# Fitting a nanobody to an exposed strand among charged side chains

A patch of aromatic side chains surrounded by charges poses a double problem. A binder must cover the nonpolar surface while accommodating nearby acids and bases, which are costly to strip of water without a partner. This site, on an acylglycerol kinase family protein from Parageobacillus toebii, has a phenylalanine-bearing strand flanked by helices and loops carrying lysine, arginine and glutamate.

Target sequence: MKLYFIVNPAAKNGRCKKVWKRLEKVLRQKHISYEVFFTEKQGDGKRIARQIIESTSETAAIIAIGGNGTVHEIANGVFPFKHGIVGNIPAGTGNDFSRGIRIPNHPRK

Starting nanobody: QVQLVESGGGLVQAEGSLRLSCLVSGDILFTSQLGWYRQAPGKQREFVARIILEGITEYADSVRGRFTISKDNSKKTLYLQMGSLQPEDTAVYYCRLRYPYAYWGQGTQVTVSS

In silico complex, binder last:
């Protein structure tokens, strides 16, 4: 399984950038392999997620750090591919990243 | 900290070739968005090429088929192989990294004479 992060560093008044910096430190300390991408404009989340999911047949976990808009863009980029898993780390996540990671299945509202 | 240093520019005749290099210092081997931009005198900086993922690249229409972007992770170096160069390719070429915001190199001059 390959691990990808799509981060909007400006989201939530810069909190998503700070969440990423803390998470990156933990990932490095644990020697976890990952790729990270930073969005610049609306639509980047969809474009990057689509490019990721089309680049591999392996299961890909694609984790949003950037709020609901970023999560929705990534989900749209992954759909309808079955090997993509979409996750989310909210801006309010402290140092407990295992509790903060969420995989939206079908957010209707 | 992240620093980008371009090299390989110079004067070349039309239809000639150049290979640009960008040495990236910092922790970017597995987590970076890397690309090339250029700026001709009196013009806006424009996109040339970028690497999205290993094996996934994007090109401006004006350079597609003539330029090839690549990188060497062990050397922390981004490359731009430029072929079939034309006078309108004359510009300062900049390496760009987005991590988390854009970082730019100082640029390297490419001049294509007719």
């Amino acid at each position: 399984m390959k691990l990808y992060f799509i981060v909007n560093p400006a989201a939530k008044n810069g909190r998503c950038k700070k969440v990423w910096k803390r998470l990156e430190k933990v990932l490095r300390q644990k020697h976890i392999s990952y790729e990270v991408f930073f969005t610049e404009k609306q639509g980047d989340g969809k474009r990057i997620a689509r490019q990721i999911i089309e680049s591999t047949s392996e299961t890909a976990a694609i984790i949003a750090i950037g709020g609901n808009g970023t999560v929705h863009e990534i989900a749209n980029g992954v759909f309808p591919f079955k090997h993509g898993i979409v996750g989310n780390i909210p801006a309010g996540t402290g140092n407990d990243f295992s509790r903060g990671i969420r995989i939206p299945n079908h957010p209707r509202k | 900290q992240v620093q980008l240093v371009e090299s390989g520019g110079g004067l070349v005749q039309a239809e000639g070739s150049l290979r640009l290099s960008c040495l990236v210092s910092g922790d970017i081997l597995f987590t970076s968005q890397l690309g090339w931009y250029r700026q001709a005198p009196g013009k806006q900086r424009e996109f040339v090429a970028r690497i999205i993922l290993e094996g996934i690249t994007e090109y401006a229409d004006s350079v597609r088929g003539r330029f090839t972007i690549s990188k060497d992770n062990s050397k922390k170096t981004l490359y731009l192989q430029m072929g079939s160069l034309q006078p309108e390719d004359t510009a300062v070429y900049y390496c760009r990294l987005r991590y988390p915001y854009a970082y730019w190199g100082q640029g390297t001059q490419v001049t294509v004479s007719s």

Residues are numbered sequentially along each chain, without an antibody numbering scheme. All structures and binding outcomes here are computed predictions, and none comes from an experiment. Each trial alters the incumbent, the best nanobody so far, and is judged against it.

## Trial 1: T31S

Binder Thr31, in CDR1, only grazes target Glu35. The substitution is predicted to be harmless but no improvement, so the incumbent stays. Serine grazes the same residue, suggesting that the missing methyl group contributes little.

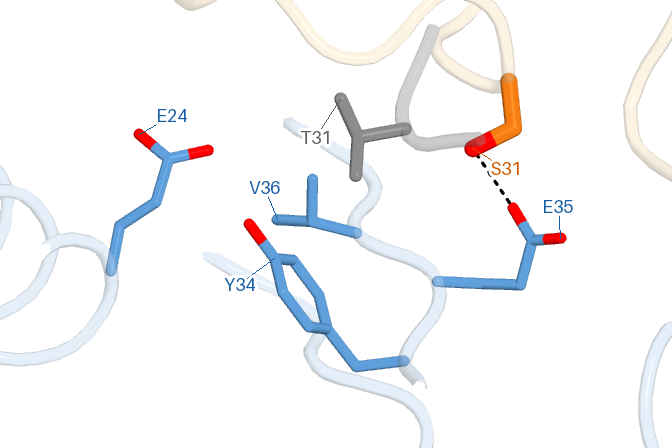
T31S near target Glu35 and Val36, with the old side chain gray, the new one orange and target residues blue. These views use one predicted model apiece and draw its polar contacts as dashes; the text goes by what most predictions agree on, which may be fewer bonds.

## Trial 2: Y101D

In CDR3, binder Tyr101 lies against target Pro9 and Lys17. Aspartate brings a large predicted gain and is carried forward. It forms a salt bridge with target Lys17, while binder Ser32 gains a hydrogen bond to target Glu35. Pairing the lysine's charge probably outweighs the lost aromatic packing.

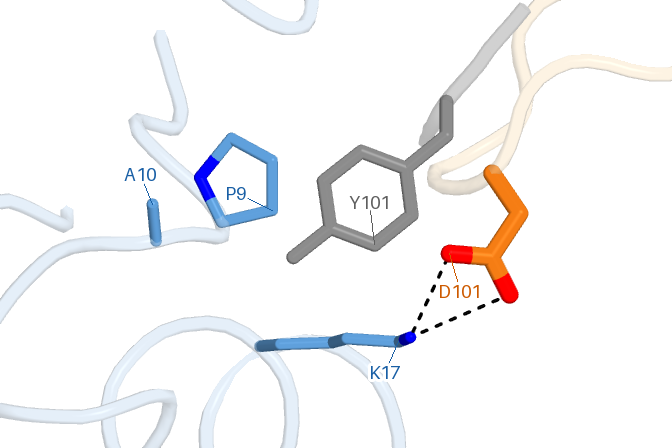
Y101D beside target Pro9 and Lys17.

## Trial 3: P100A

The neighboring binder residue, Pro100, rests on target Pro9, Lys17 and Phe38. The alanine variant is predicted to bind more weakly and is set aside. Alanine no longer reaches target Pro9, and the new hydrogen bond from binder Ser32 disappears. In this setting, proline's ring may help hold the pose.

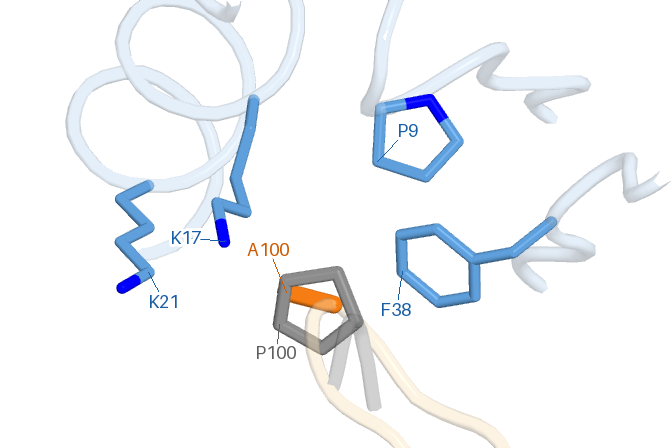
P100A among target Pro9, Lys17, Lys21 and Phe38.

## Trial 4: E58H

Binder Glu58, in CDR2, forms a salt bridge with target Arg47. The result is a large predicted loss, and glutamate stays. Histidine finds no lasting contact, probably because a mostly neutral ring cannot replace a carboxylate opposite arginine.

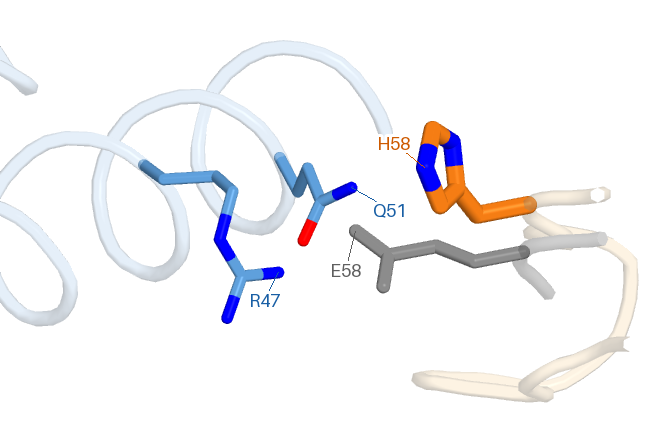
E58H near target Arg47 and Gln51.

## Trial 5: A102G

Binder Ala102, in CDR3, has no persistent contact with the target. Glycine is predicted to be very harmful and is rejected. The complex can no longer be modelled with confidence. Contacts do not explain this, although glycine's flexibility might unsettle the loop.

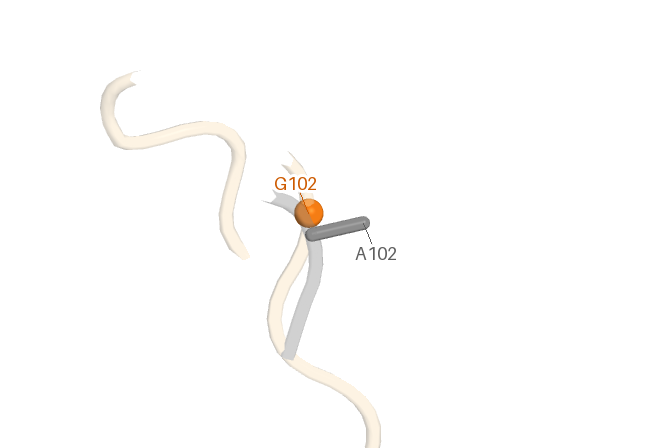
A102G, with no target residue close enough to be drawn.

## Trial 6: D101E

Binder Asp101 pairs with target Lys17. Predicted binding is essentially unchanged with glutamate, so aspartate remains. The longer acid makes the same salt bridge, suggesting that charge matters more here than exact reach.

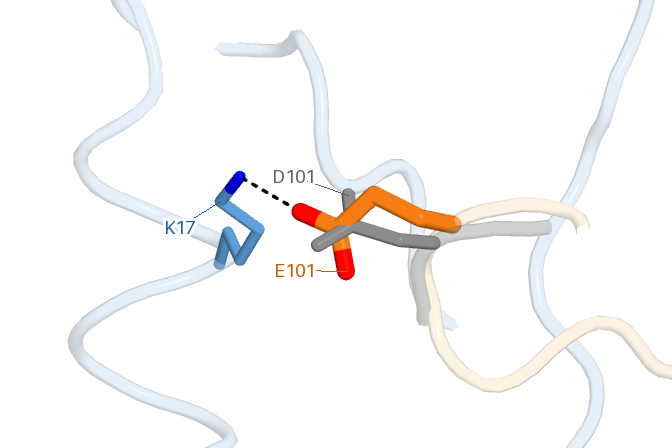
D101E opposite target Lys17.

## Trial 7: R50H/I52Y

In CDR2, binder Arg50 brushes target Glu40, and binder Ile52 packs against target Phe37 and Ile48. Together the substitutions give a large predicted loss and are discarded. No reliable pose emerges. Tyrosine may crowd the nonpolar patch, or the missing positive charge may matter, but the effects cannot be separated.

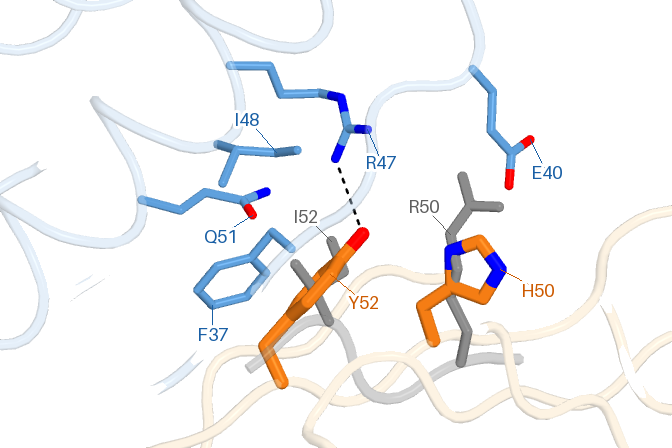
R50H/I52Y near target Phe37, Glu40, Arg47 and Ile48.

## Trial 8: Q33T/P100A

Binder Gln33, in CDR1, lies on target Phe37 and hydrogen-bonds to the backbone of target Phe38. Binder Pro100 contacts target Pro9, Lys17 and Phe38. The double variant is predicted to bind more tightly and becomes the incumbent.

Thr33 keeps the backbone hydrogen bond, and Ala100 touches target Lys17, Lys21 and Phe38. The pose shifts, giving binder Asp27 a salt bridge with target Arg28 and placing binder Leu29 on target Tyr34. Because P100A alone is a predicted loss, the benefit probably comes from threonine or from the combination. A shorter side chain may let CDR1 settle differently along the strand.

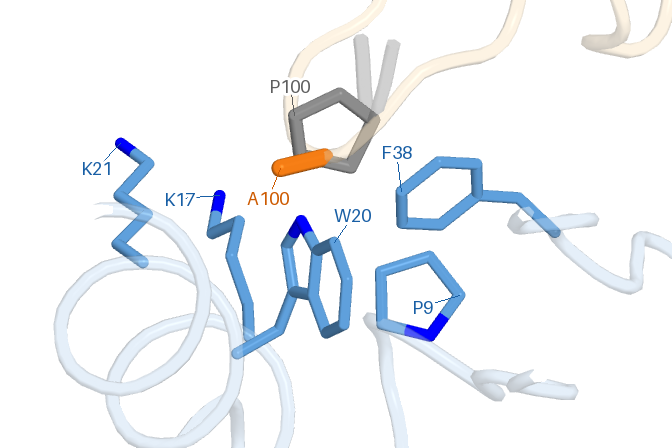
P100A, one of the paired substitutions, near target Lys17, Lys21 and Phe38.

## Trial 9: S32R

Binder Ser32 makes only glancing contact with target Val36 and Phe38. Arginine is predicted to be harmful and is not kept. It forms a salt bridge with target Glu35, hydrogen-bonds to the backbone of target Val36 and packs on target Phe37. However, binder Asp27 and Thr31 lose hydrogen bonds, and binder Leu29 leaves target Tyr34. The long side chain seems to make its contacts at the expense of the rest of CDR1.

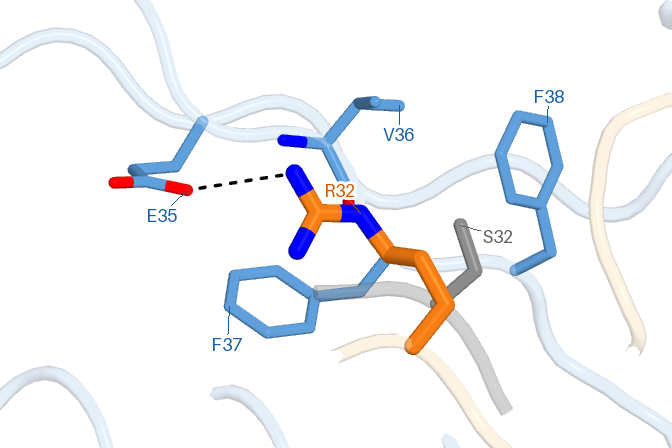
S32R beside target Glu35, Val36, Phe37 and Phe38.

## Trial 10: D27P/E54D

Binder Asp27 holds target Arg28 through a salt bridge and a backbone hydrogen bond, while binder Glu54, in CDR2, skims target Gln51. This variant is predicted to bind far more weakly, and the incumbent stands. Proline retains only the backbone bond, and Asp54 has no stable contact. Binder Thr31 and Thr33 also lose their hydrogen bonds to the strand. Disruption of CDR1 is a plausible cause, though neither substitution is tested alone.

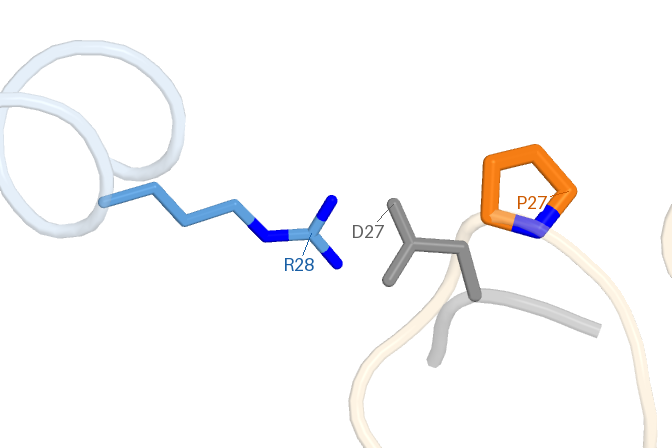
D27P, one of the paired substitutions, beside target Arg28.

## Trial 11: T31D

In the current pose, binder Thr31 hydrogen-bonds to the backbone of target Val36 and touches target Phe37. Aspartate gives a predicted loss, so threonine stays. The packing survives, but the hydrogen bond goes, and the new carboxylate sits near target Glu35. Charge repulsion and loss of the hydroxyl could both contribute, consistent with the earlier tolerance of serine.

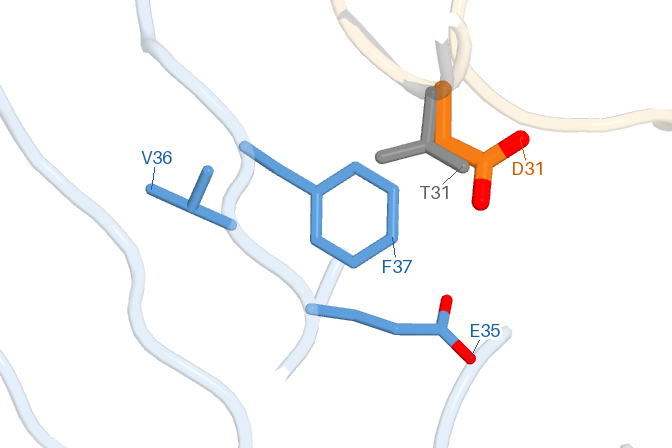
T31D near target Glu35, Val36 and Phe37.

## Trial 12: G55Y

Binder Gly55, in CDR2, is at the fringe of target Gln51. With tyrosine the nanobody is predicted to bind more weakly, and the substitution is dropped. The ring adds no substantial contact, and binder Ile56 loses its packing on target Ile48. The loop may need a backbone shape that suits glycine.

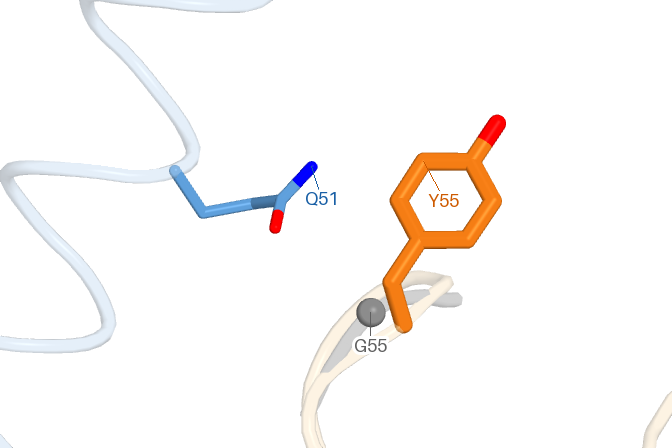
G55Y near target Gln51.

## Trial 13: E58A/Y99I

Binder Glu58 now bridges target Lys41 and Arg47. Binder Tyr99, in CDR3, hydrogen-bonds to target Glu24 and packs against it and target Val36 and Phe38. Replacing both is predicted to be very harmful, so both are retained. The resulting pose is too uncertain to interpret. Losing the acid fits the E58H result, but the tyrosine's separate contribution remains unknown.

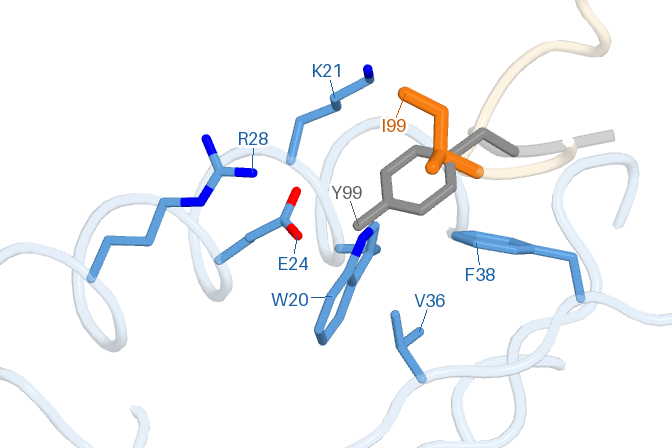
Y99I, one of the paired substitutions, near target Glu24, Val36 and Phe38.

## Trial 14: R98L

Binder Arg98, in CDR3, packs against target Pro9, Phe38 and Glu40, with no salt bridge in the incumbent. Leucine yields a predicted gain and is adopted. It covers the same residues, and binder Ser32 now packs on target Phe38. The position appears to need mainly a nonpolar surface, which leucine supplies without the cost of partly burying a charge.

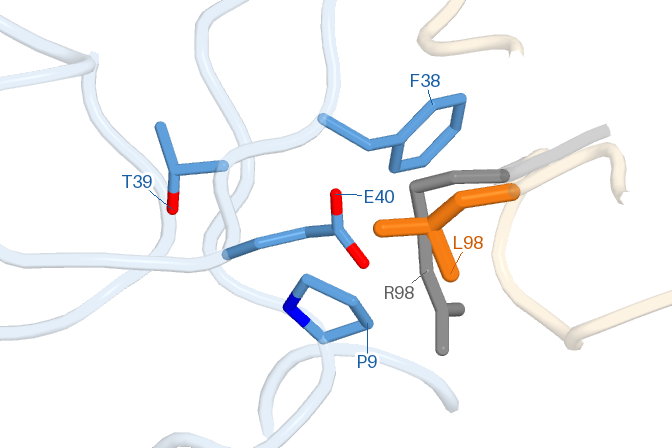
R98L against target Pro9, Phe38 and Glu40.

## Trial 15: T31S/R50K

Binder Thr31 hydrogen-bonds to the backbone of target Val36. Binder Arg50 forms salt bridges with target Glu40 and Asp44, close to target Lys41 and Arg47. The pair is predicted to be neutral, leaving the incumbent in place. Serine keeps the backbone bond and adds one to target Glu35, while lysine keeps only the bridge to target Glu40. Preserving the hydroxyl and the positive charge may be sufficient, although opposing effects could also cancel.

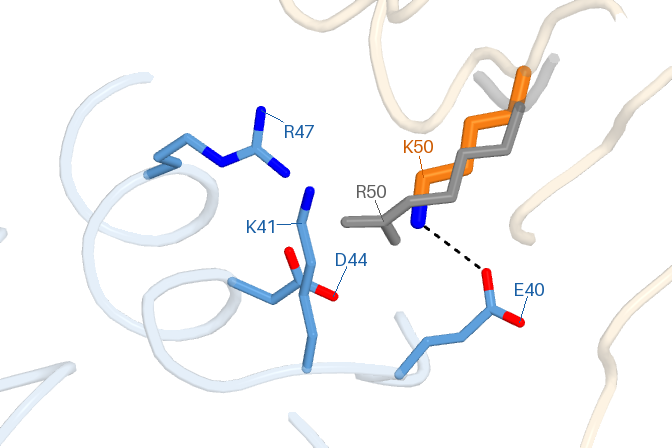
R50K, one of the paired substitutions, among target Glu40, Lys41, Asp44 and Arg47.

## Trial 16: T33Q

Binder Thr33 hydrogen-bonds to the backbone of target Phe38. Restoring glutamine brings a predicted loss, and threonine is kept. Glutamine makes the same bond and adds packing on target Phe37, but the pose shifts. Binder Asp27 loses its salt bridge, Leu29 leaves target Tyr34, and Ser32 leaves target Phe38. This reversal isolates threonine's contribution and suggests that its value lies in how it seats the whole loop.

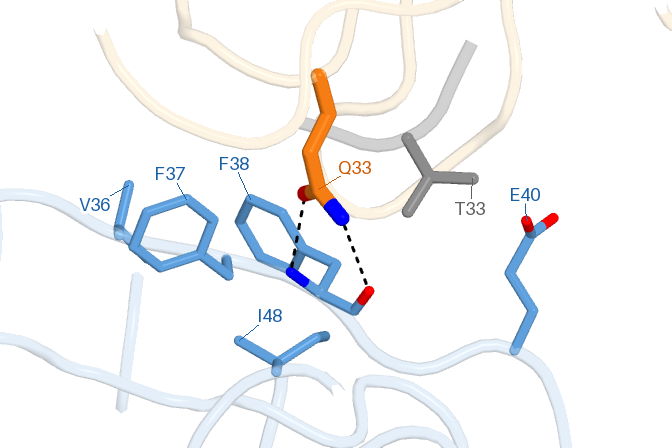
T33Q beside target Val36, Phe37 and Phe38.

## Trial 17: I28V

Binder Ile28, in CDR1, only brushes target Arg28. Valine is predicted to make no appreciable difference, so isoleucine remains. The smaller residue has no steady contact, suggesting that this position contributes little directly.

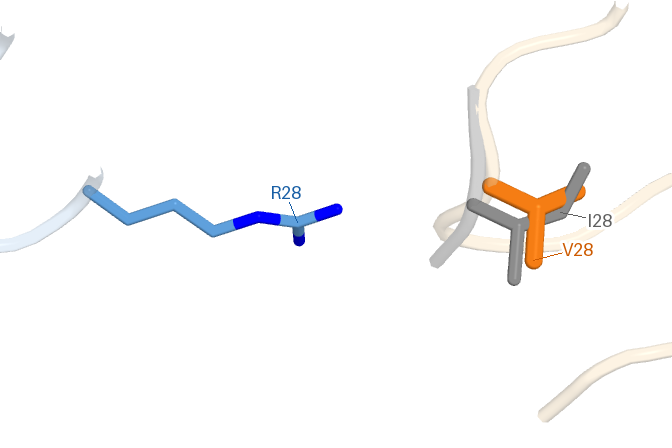
I28V near target Arg28.

## The resulting nanobody

The best design overall is that of trial 14, carrying Q33T/R98L/P100A/Y101D. It is predicted to bind far more tightly than the starting nanobody, and its interface is modelled with confidence.

Final sequence: QVQLVESGGGLVQAEGSLRLSCLVSGDILFTSTLGWYRQAPGKQREFVARIILEGITEYADSVRGRFTISKDNSKKTLYLQMGSLQPEDTAVYYCRLLYADAYWGQGTQVTVSS

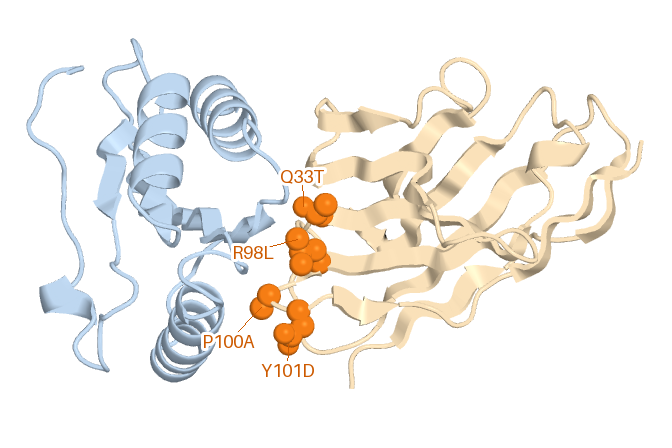
The final complex, with the target pale blue, the binder pale orange and side chains that differ from the start shown as orange spheres.

## What the target asks of a binder

Along the target strand, the predictions favor small side chains in CDR1: threonine or serine at binder position 31 and threonine at 33, hydrogen-bonding to the backbones of target Val36 and Phe38. Over target Pro9 and Phe38 they favor leucine over arginine at binder position 98. Binder Tyr99, Ile52 and Leu53 complete the packing, though their individual contributions are untested. Alanine at 100 is supported only alongside Thr33.

Around this center, the predictions favor complementary charges. Binder position 101 calls for an acid facing target Lys17 and Lys21, and position 58 for glutamate facing target Lys41 and Arg47. The best model also pairs binder Asp27 with target Arg28, and binder Arg50 and Arg96 with target Glu40.

The predictions disfavor an acid at binder position 31, long side chains at 32 or 33, tyrosine at 55 and glycine at 102. An added contact is worth seeking only if the rest of its loop stays seated.